# Fitting an antibody to a LytTR family transcriptional regulator

The starting design is an antibody Fv that sits across strands, loops and a short helical stretch of its target, a LytTR family transcriptional regulator. All structures and binding effects here are model predictions, and experiments could show something different.

Target sequence: MKIEMNINPDAEEKITVSAKQMTPELTEFIQEVEYRFNKPRFNGKLNDHVYPIDLQNVVQFIVIDKIVHAITAKNQQLVMSERLYQIEDSVGQQFVRISKSEIINLEFIDHLKLEPNGMVKLYMKNGNVTYASRRYLKTIKERLSL

Starting design: VH: QVQLQESGPGLVKPSETLSLTCTVSGFSVDEGFLHWVRQAPGKGLEWLGVIDEDGYASYNTPFTSRLTISVDTSKNQFSLKLSSVTAADTAVYYCARFNPIDGFHWGQGTLVTVSS VL: EIVLTQSPDFQSVTPKEKVTITCRASQSVGYDLHWYQQKPDQSPKLLIKHTSTLVSGIPSRFSGSGSGTDFTLTINSLEAEDAATYYCQQTYNFPWTFGQGTKLEIK

Folding the sequences together gives this model.
Amino acid sequence: MKIEMNINPDAEEKITVSAKQMTPELTEFIQEVEYRFNKPRFNGKLNDHVYPIDLQNVVQFIVIDKIVHAITAKNQQLVMSERLYQIEDSVGQQFVRISKSEIINLEFIDHLKLEPNGMVKLYMKNGNVTYASRRYLKTIKERLSL
Amino acid sequence: QVQLQESGPGLVKPSETLSLTCTVSGFSVDEGFLHWVRQAPGKGLEWLGVIDEDGYASYNTPFTSRLTISVDTSKNQFSLKLSSVTAADTAVYYCARFNPIDGFHWGQGTLVTVSS
Amino acid sequence: EIVLTQSPDFQSVTPKEKVTITCRASQSVGYDLHWYQQKPDQSPKLLIKHTSTLVSGIPSRFSGSGSGTDFTLTINSLEAEDAATYYCQQTYNFPWTFGQGTKLEIK
């Protein structure tokens, strides 16, 4: 693949991809580039203080009382103004929806347990334990290569 | 804010079906996991079962033949039916929503007495 | 089914003293053990989740420890308002189960 660069003070800030057809590998690459340069900037509130959210430190996003909370690796709860769907659309492939009310960070899964009743129990590295609904089970298994 | 309230008859005759409804607000019944727990007078807590957001229920082993938990999304309610009741089923019945951060958010409980 | 056995069933305690309540599981539950407080005519209230994590708003005199099959709830410097019944609960396997309870009274 040929790489071309146009570096000068007057250049438009852009990345251009030229290819004869779209492939799964190219789709993944484009998604990675888009995430890296256009990362969402979220803020979370704790006790009247507003903090920028470091997505690498977020274990889960969960709806409590109709409000989305970001739960950190140290178990801080940061109140967010965004809806869960907005967060899902903005975050990278590191995050996966596990229920109508919860998104988790795959990097923070310690292990999982398959319940006899068909539920999936997820043990998170910060000590939290949660459940995936059956609807999302196929997606979770694909993301974890199960 | 999340609220759960149990309702139903306070008295049920032996061999009949105990039927309770939990009306919820602050969340939708198809969001999360909803539980029934009971407590016989002067006794400890007993977990009865759970229903997930897709309507799939799981029951405590002694109750698998007698217990039905169901959801009515149009009324934002979920319910319990326990068939063939005896005096041993006399208890305060709680509905609850499990939140992995805060644990159970409990209803106020309703006493059901099984008496001939 | 996982049986949780608490000890003692009942304890009468002087204010300001340390109280220890144990919970023994019939098989390992890892760290999936939680502690609840229940006062008369009230719903249970979560104190400690996952063995040792204090729930927000719960006084720091409460602590939990243990793993596997043996767990302890500790109340350092008992207050009068701590008179209640305490339950352990496991969430390792369905069916979820509770201990039989420990009633604390103030002398």

Numbering runs sequentially along each chain. The heavy-chain loop CDR-H3 rests on target Ile62 and Ile64, while acidic residues in CDR-H1 and CDR-H2 face target Lys100 and Arg135. The light-chain loops reach target Lys113, Lys121 and Tyr131. Each mutant is compared with the baseline, the best design so far.

## 1. Heavy-chain p.Ile101Ala + light-chain p.Asn93Thr

What happens with a shorter side chain in CDR-H3 and threonine in CDR-L3?

Result: Predicted binding is essentially unchanged, and the baseline stays. Alanine keeps isoleucine's contacts with target Ile62 and Ile64 but loses Ile71 and Gln77. Threonine retains the hydrogen bond to target Lys113 and adds one to Glu115, so the effects may offset each other.

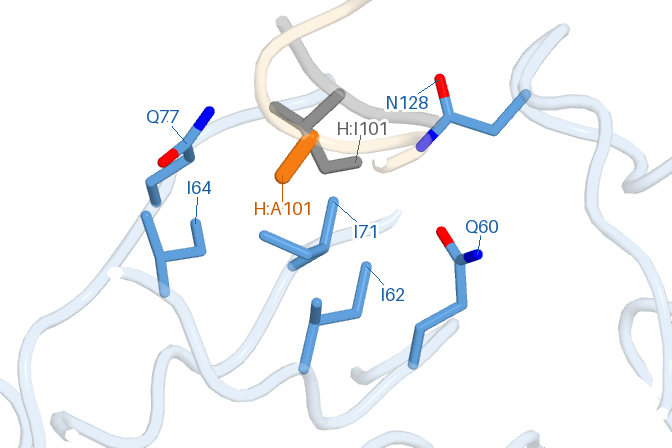
Heavy-chain p.Ile101Ala, with the old side chain gray, the new one orange, and target residues including Ile62, Ile64 and Ile71 blue. Each close-up shows one of several predicted models, with close polar atoms joined by dashes; the text goes by what most predictions agree on, which may be fewer bonds.

## 2. Heavy-chain p.Tyr56Leu + p.Arg97Leu

How does leucine fare at these CDR-H2 and CDR-H3 positions?

Result: The pair is predicted to be tolerated but is not kept. Heavy-chain Leu56 still lies against target Arg134 but gives up tyrosine's packing with Asn117. Heavy-chain position 97 has no consistent target contact before or after.

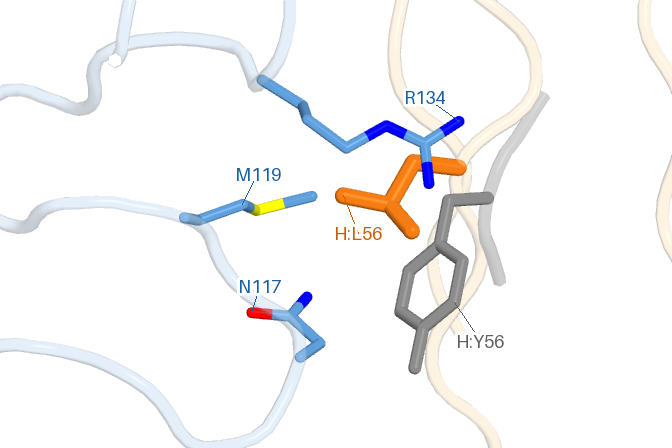
Heavy-chain p.Tyr56Leu beside target Asn117, Met119 and Arg134.

## 3. Heavy-chain p.Tyr56Gln + light-chain p.Phe94Arg

What if polar side chains replace aromatic rings in CDR-H2 and CDR-L3?

Result: The mutant is predicted to bind about as well as the baseline, which stands. Glutamine only grazes target Arg134, where tyrosine packed. Arginine merely brushes target Glu115, Asn117 and Met119 and loses phenylalanine's contact with Tyr131. The contacts do not explain why these losses cost so little.

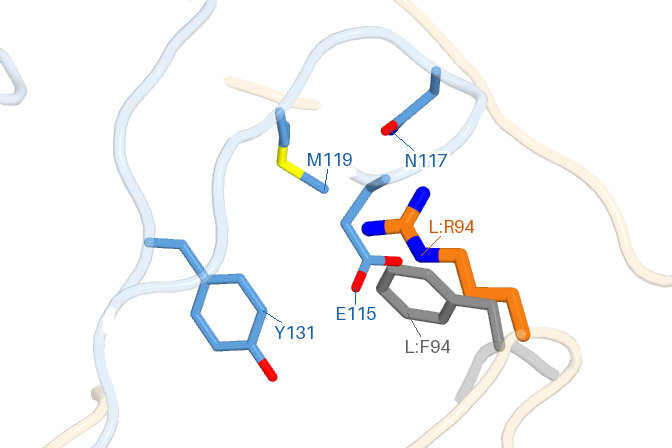
Light-chain p.Phe94Arg with target Glu115, Asn117, Met119 and Tyr131.

## 4. Light-chain p.His50Asn + p.Phe94Ile

What do smaller residues do in CDR-L2 and CDR-L3?

Result: Predicted binding holds level, and neither mutation is kept. Asparagine skims target Val129, where histidine packed, and isoleucine makes only glancing contact with target Glu115, Asn117 and Met119. Neither ring appears essential.

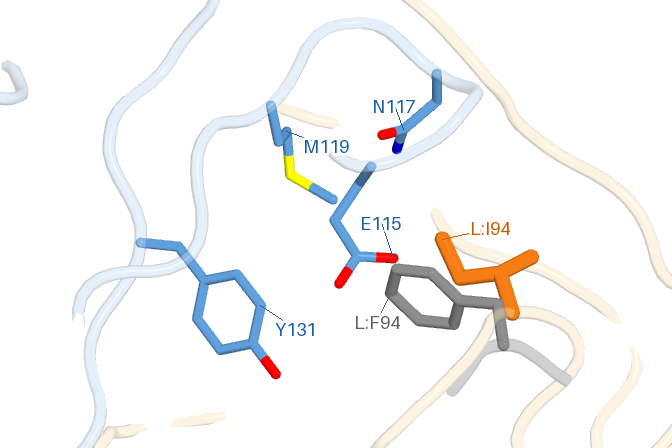
Light-chain p.Phe94Ile near target Glu115, Asn117, Met119 and Tyr131.

## 5. Heavy-chain p.Ser58Arg

How does a long, positive side chain do in place of this CDR-H2 serine?

Result: It is predicted to be tolerated, and the baseline stays. Serine's hydrogen bond to target Asn117 disappears, and arginine scarcely meets Pro116 or Asn117. That bond may be worth little, perhaps because water can replace it.

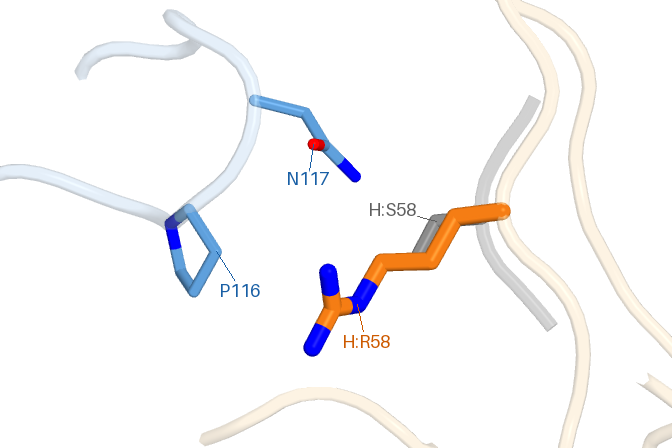
Heavy-chain p.Ser58Arg beside target Pro116 and Asn117.

## 6. Heavy-chain p.Asp30Trp + light-chain p.Asp32Tyr

What follows when aspartates in CDR-H1 and CDR-L1 become aromatic?

Result: The predicted loss is large, and both mutations are dropped. Salt bridges to target Lys100 and Lys121 vanish. Tryptophan instead leans on Lys100, while tyrosine trades aspartate's contact with target Tyr123 for packing and backbone hydrogen bonds at Gly127, Asn128 and Val129. Losing both charge pairs, or accommodating the added bulk, may be responsible, but neither mutation is tested alone.

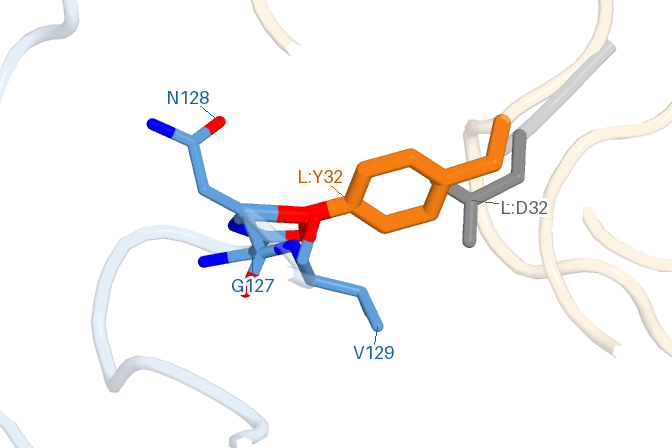
Light-chain p.Asp32Tyr near target Gly127, Asn128 and Val129, with the old binder overlaid on the new pose.

## 7. Heavy-chain p.Phe33Leu + light-chain p.Asn93Thr

What does leucine in CDR-H1 do alongside threonine in CDR-L3?

Result: This mutant is predicted to bind far better and becomes the baseline. Leucine nestles against target Met119 and Tyr131, as phenylalanine does, and threonine again bonds to Lys113 and Glu115. Nearby, heavy-chain Asp30 gains packing with target Lys100, and heavy-chain Glu31 engages target Val63 and the Asp65 backbone.

The smaller leucine may let its loop settle closer. However, threonine's benefit could be masked in mutant 1, so the credit belongs to the pair.

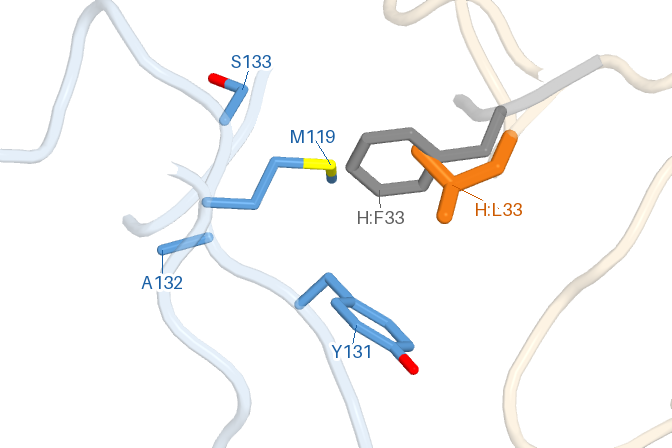
Heavy-chain p.Phe33Leu with target Met119, Tyr131, Ala132 and Ser133.

## 8. Heavy-chain p.Asn99His

How does histidine compare with asparagine in CDR-H3?

Result: Predicted binding is improved, and the mutation joins the baseline. Asparagine only brushes target Ile64, whereas histidine packs against Ile62 and Ile64 and hydrogen-bonds to the Val63 backbone. A ring with polar nitrogens plausibly suits a strand offering both hydrophobic side chains and an available backbone group.

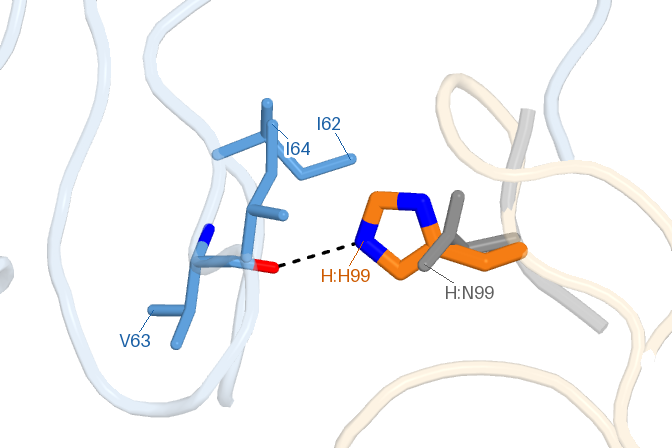
Heavy-chain p.Asn99His beside target Ile62, Val63 and Ile64.

## 9. Heavy-chain p.Asp52Asn

What if this CDR-H2 residue loses its charge but keeps its shape?

Result: Predicted binding is about the same, so aspartate stays. A hydrogen bond to the target Arg134 backbone gives way to packing against Met119, suggesting that the charge is dispensable.

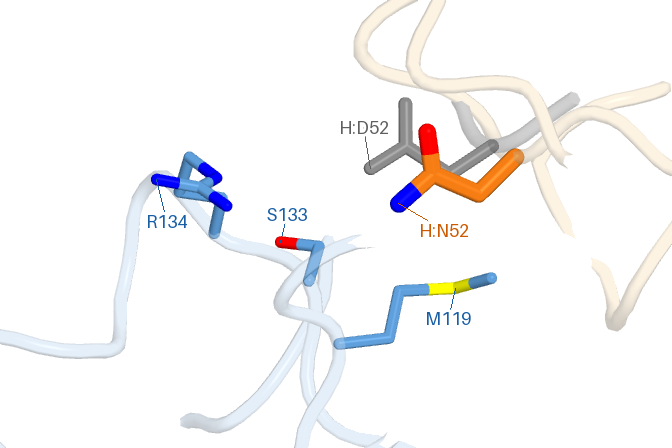
Heavy-chain p.Asp52Asn near target Met119, Ser133 and Arg134.

## 10. Heavy-chain p.Glu53Asp + p.Phe98Tyr

What comes of shortening an acid in CDR-H2 and adding a hydroxyl in CDR-H3?

Result: The pair is predicted to be advantageous and enters the baseline. Aspartate loses glutamate's packing with target Ser99 and Ser133 but keeps hydrogen bonds to Ser133 and the Lys100 backbone, and its own backbone now bonds to Lys100. Tyrosine preserves the ring contact with target Tyr131 and adds a hydrogen bond to the Val129 backbone. Either mutation, or both, could account for the gain.

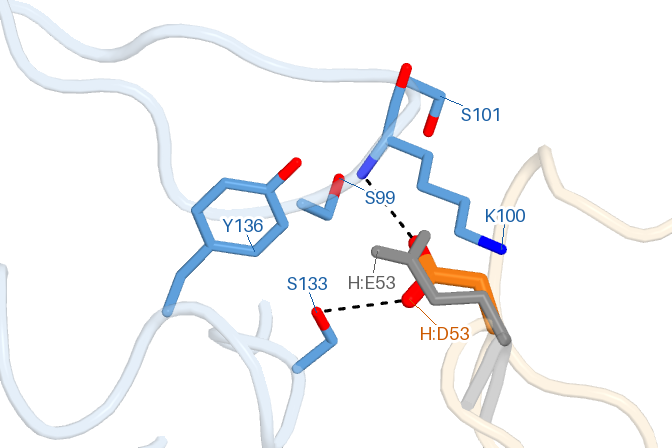
Heavy-chain p.Glu53Asp with target Ser99, Lys100 and Ser133.

## 11. Heavy-chain p.Glu31Arg

What does reversing a charge in CDR-H1 do?

Result: Predicted binding is reduced, and glutamate stays. Although it sits near the like charge of target Asp65, glutamate packs against Val63 and Asp65 and bonds to the backbone of Asp65 and Lys66. Arginine abandons these for target Lys100 and Ser101, and heavy-chain Asp52 loses its hold on target Ser133 and Arg134. The original contacts apparently outweigh any repulsion.

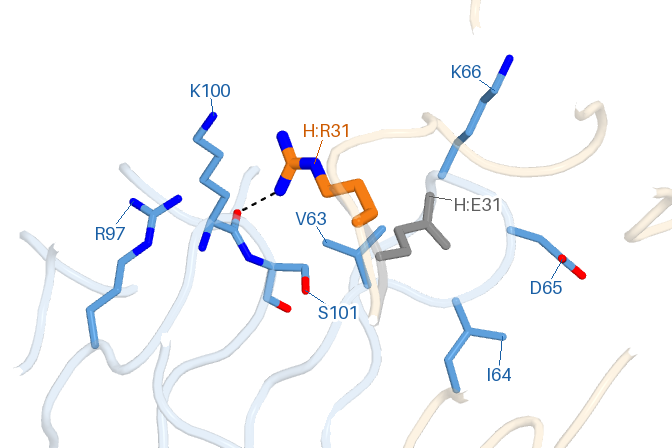
Heavy-chain p.Glu31Arg among target Val63, Asp65, Lys66, Lys100 and Ser101.

## 12. Light-chain p.Thr93Ser + p.Phe94Met

How do serine and methionine fare side by side in CDR-L3?

Result: They are predicted to be tolerated but are not kept. Serine loses threonine's hydrogen bonds to target Lys113 and Glu115. Methionine covers less than phenylalanine but retains packing with target Met119 and Tyr131, and its backbone still bonds to Glu115. Threonine's bonds therefore seem unnecessary in this setting.

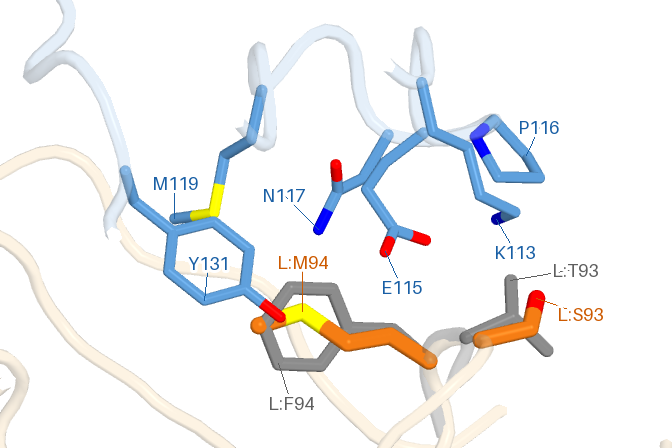
Light-chain p.Thr93Ser + p.Phe94Met near target Lys113, Glu115, Met119 and Tyr131.

## 13. Heavy-chain p.Asp54Trp + light-chain p.Asp32Met

What if hydrophobic residues replace aspartates in CDR-H2 and CDR-L1?

Result: Predicted binding is roughly unchanged, and the baseline stands. Salt bridges to target Arg134 and Lys121 are lost, but tryptophan lies against target Lys100, Arg135 and Tyr136, and methionine against Tyr123 and Val129. Packing may compensate for the lost charge pairs. Losing the Lys121 bridge alone is thus unlikely to explain mutant 6.

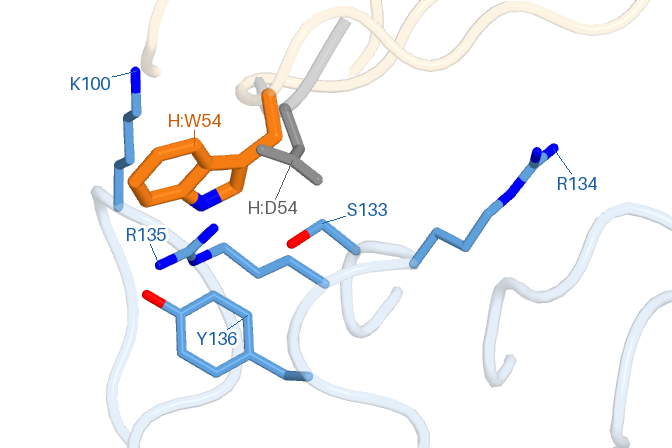
Heavy-chain p.Asp54Trp beside target Lys100, Arg134, Arg135 and Tyr136.

## 14. Heavy-chain p.Asp52Ser + light-chain p.Trp96Met

What is the effect of trimming these side chains in CDR-H2 and CDR-L3?

Result: There is no clear predicted gain or loss, and neither mutation is kept. Serine loses aspartate's bond to the target Arg134 backbone, though heavy-chain Asp54 gains one, possibly compensating. Methionine makes no lasting contact where tryptophan meets target Tyr131.

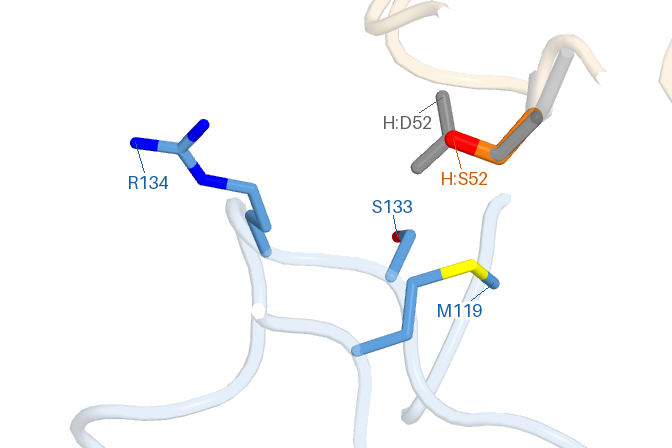
Heavy-chain p.Asp52Ser with target Met119, Ser133 and Arg134.

## The final design

The best design is mutant 10, predicted to bind far better than the start. It carries heavy-chain p.Phe33Leu + p.Glu53Asp + p.Phe98Tyr + p.Asn99His and light-chain p.Asn93Thr.

Final sequence: VH: QVQLQESGPGLVKPSETLSLTCTVSGFSVDEGLLHWVRQAPGKGLEWLGVIDDDGYASYNTPFTSRLTISVDTSKNQFSLKLSSVTAADTAVYYCARYHPIDGFHWGQGTLVTVSS VL: EIVLTQSPDFQSVTPKEKVTITCRASQSVGYDLHWYQQKPDQSPKLLIKHTSTLVSGIPSRFSGSGSGTDFTLTINSLEAEDAATYYCQQTYTFPWTFGQGTKLEIK

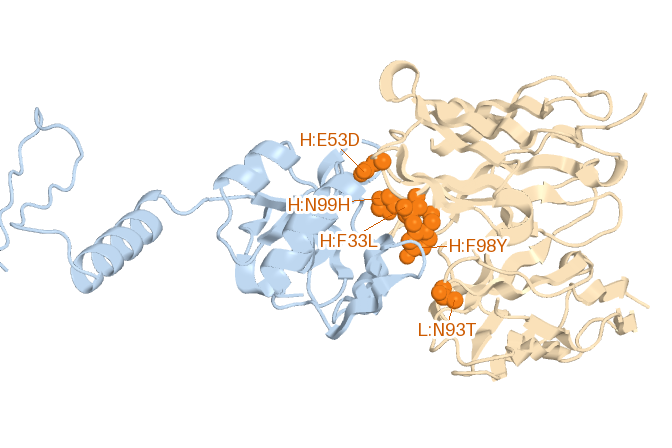
The final complex, with the target pale blue, the binder pale orange and side chains that differ from the start as orange spheres.

## What this target wants

The predictions favor hydrophobic packing combined with hydrogen bonds to the target's backbone. The clearest case is heavy-chain His99 along target Ile62 to Ile64. Heavy-chain Leu33 and Tyr98 around target Tyr131, the short acid of heavy-chain Asp53 near target Lys100, and the hydroxyl of light-chain Thr93 near target Glu115 are also favored, though only as members of pairs.

Heavy-chain positions 52, 56 and 58 and light-chain position 94 accept different chemistry without predicted benefit. The predictions favor keeping heavy-chain Glu31 against the target's Asp65 loop despite the like charges. They argue against arginine there, and against replacing heavy-chain Asp30 and light-chain Asp32 together with bulky aromatics.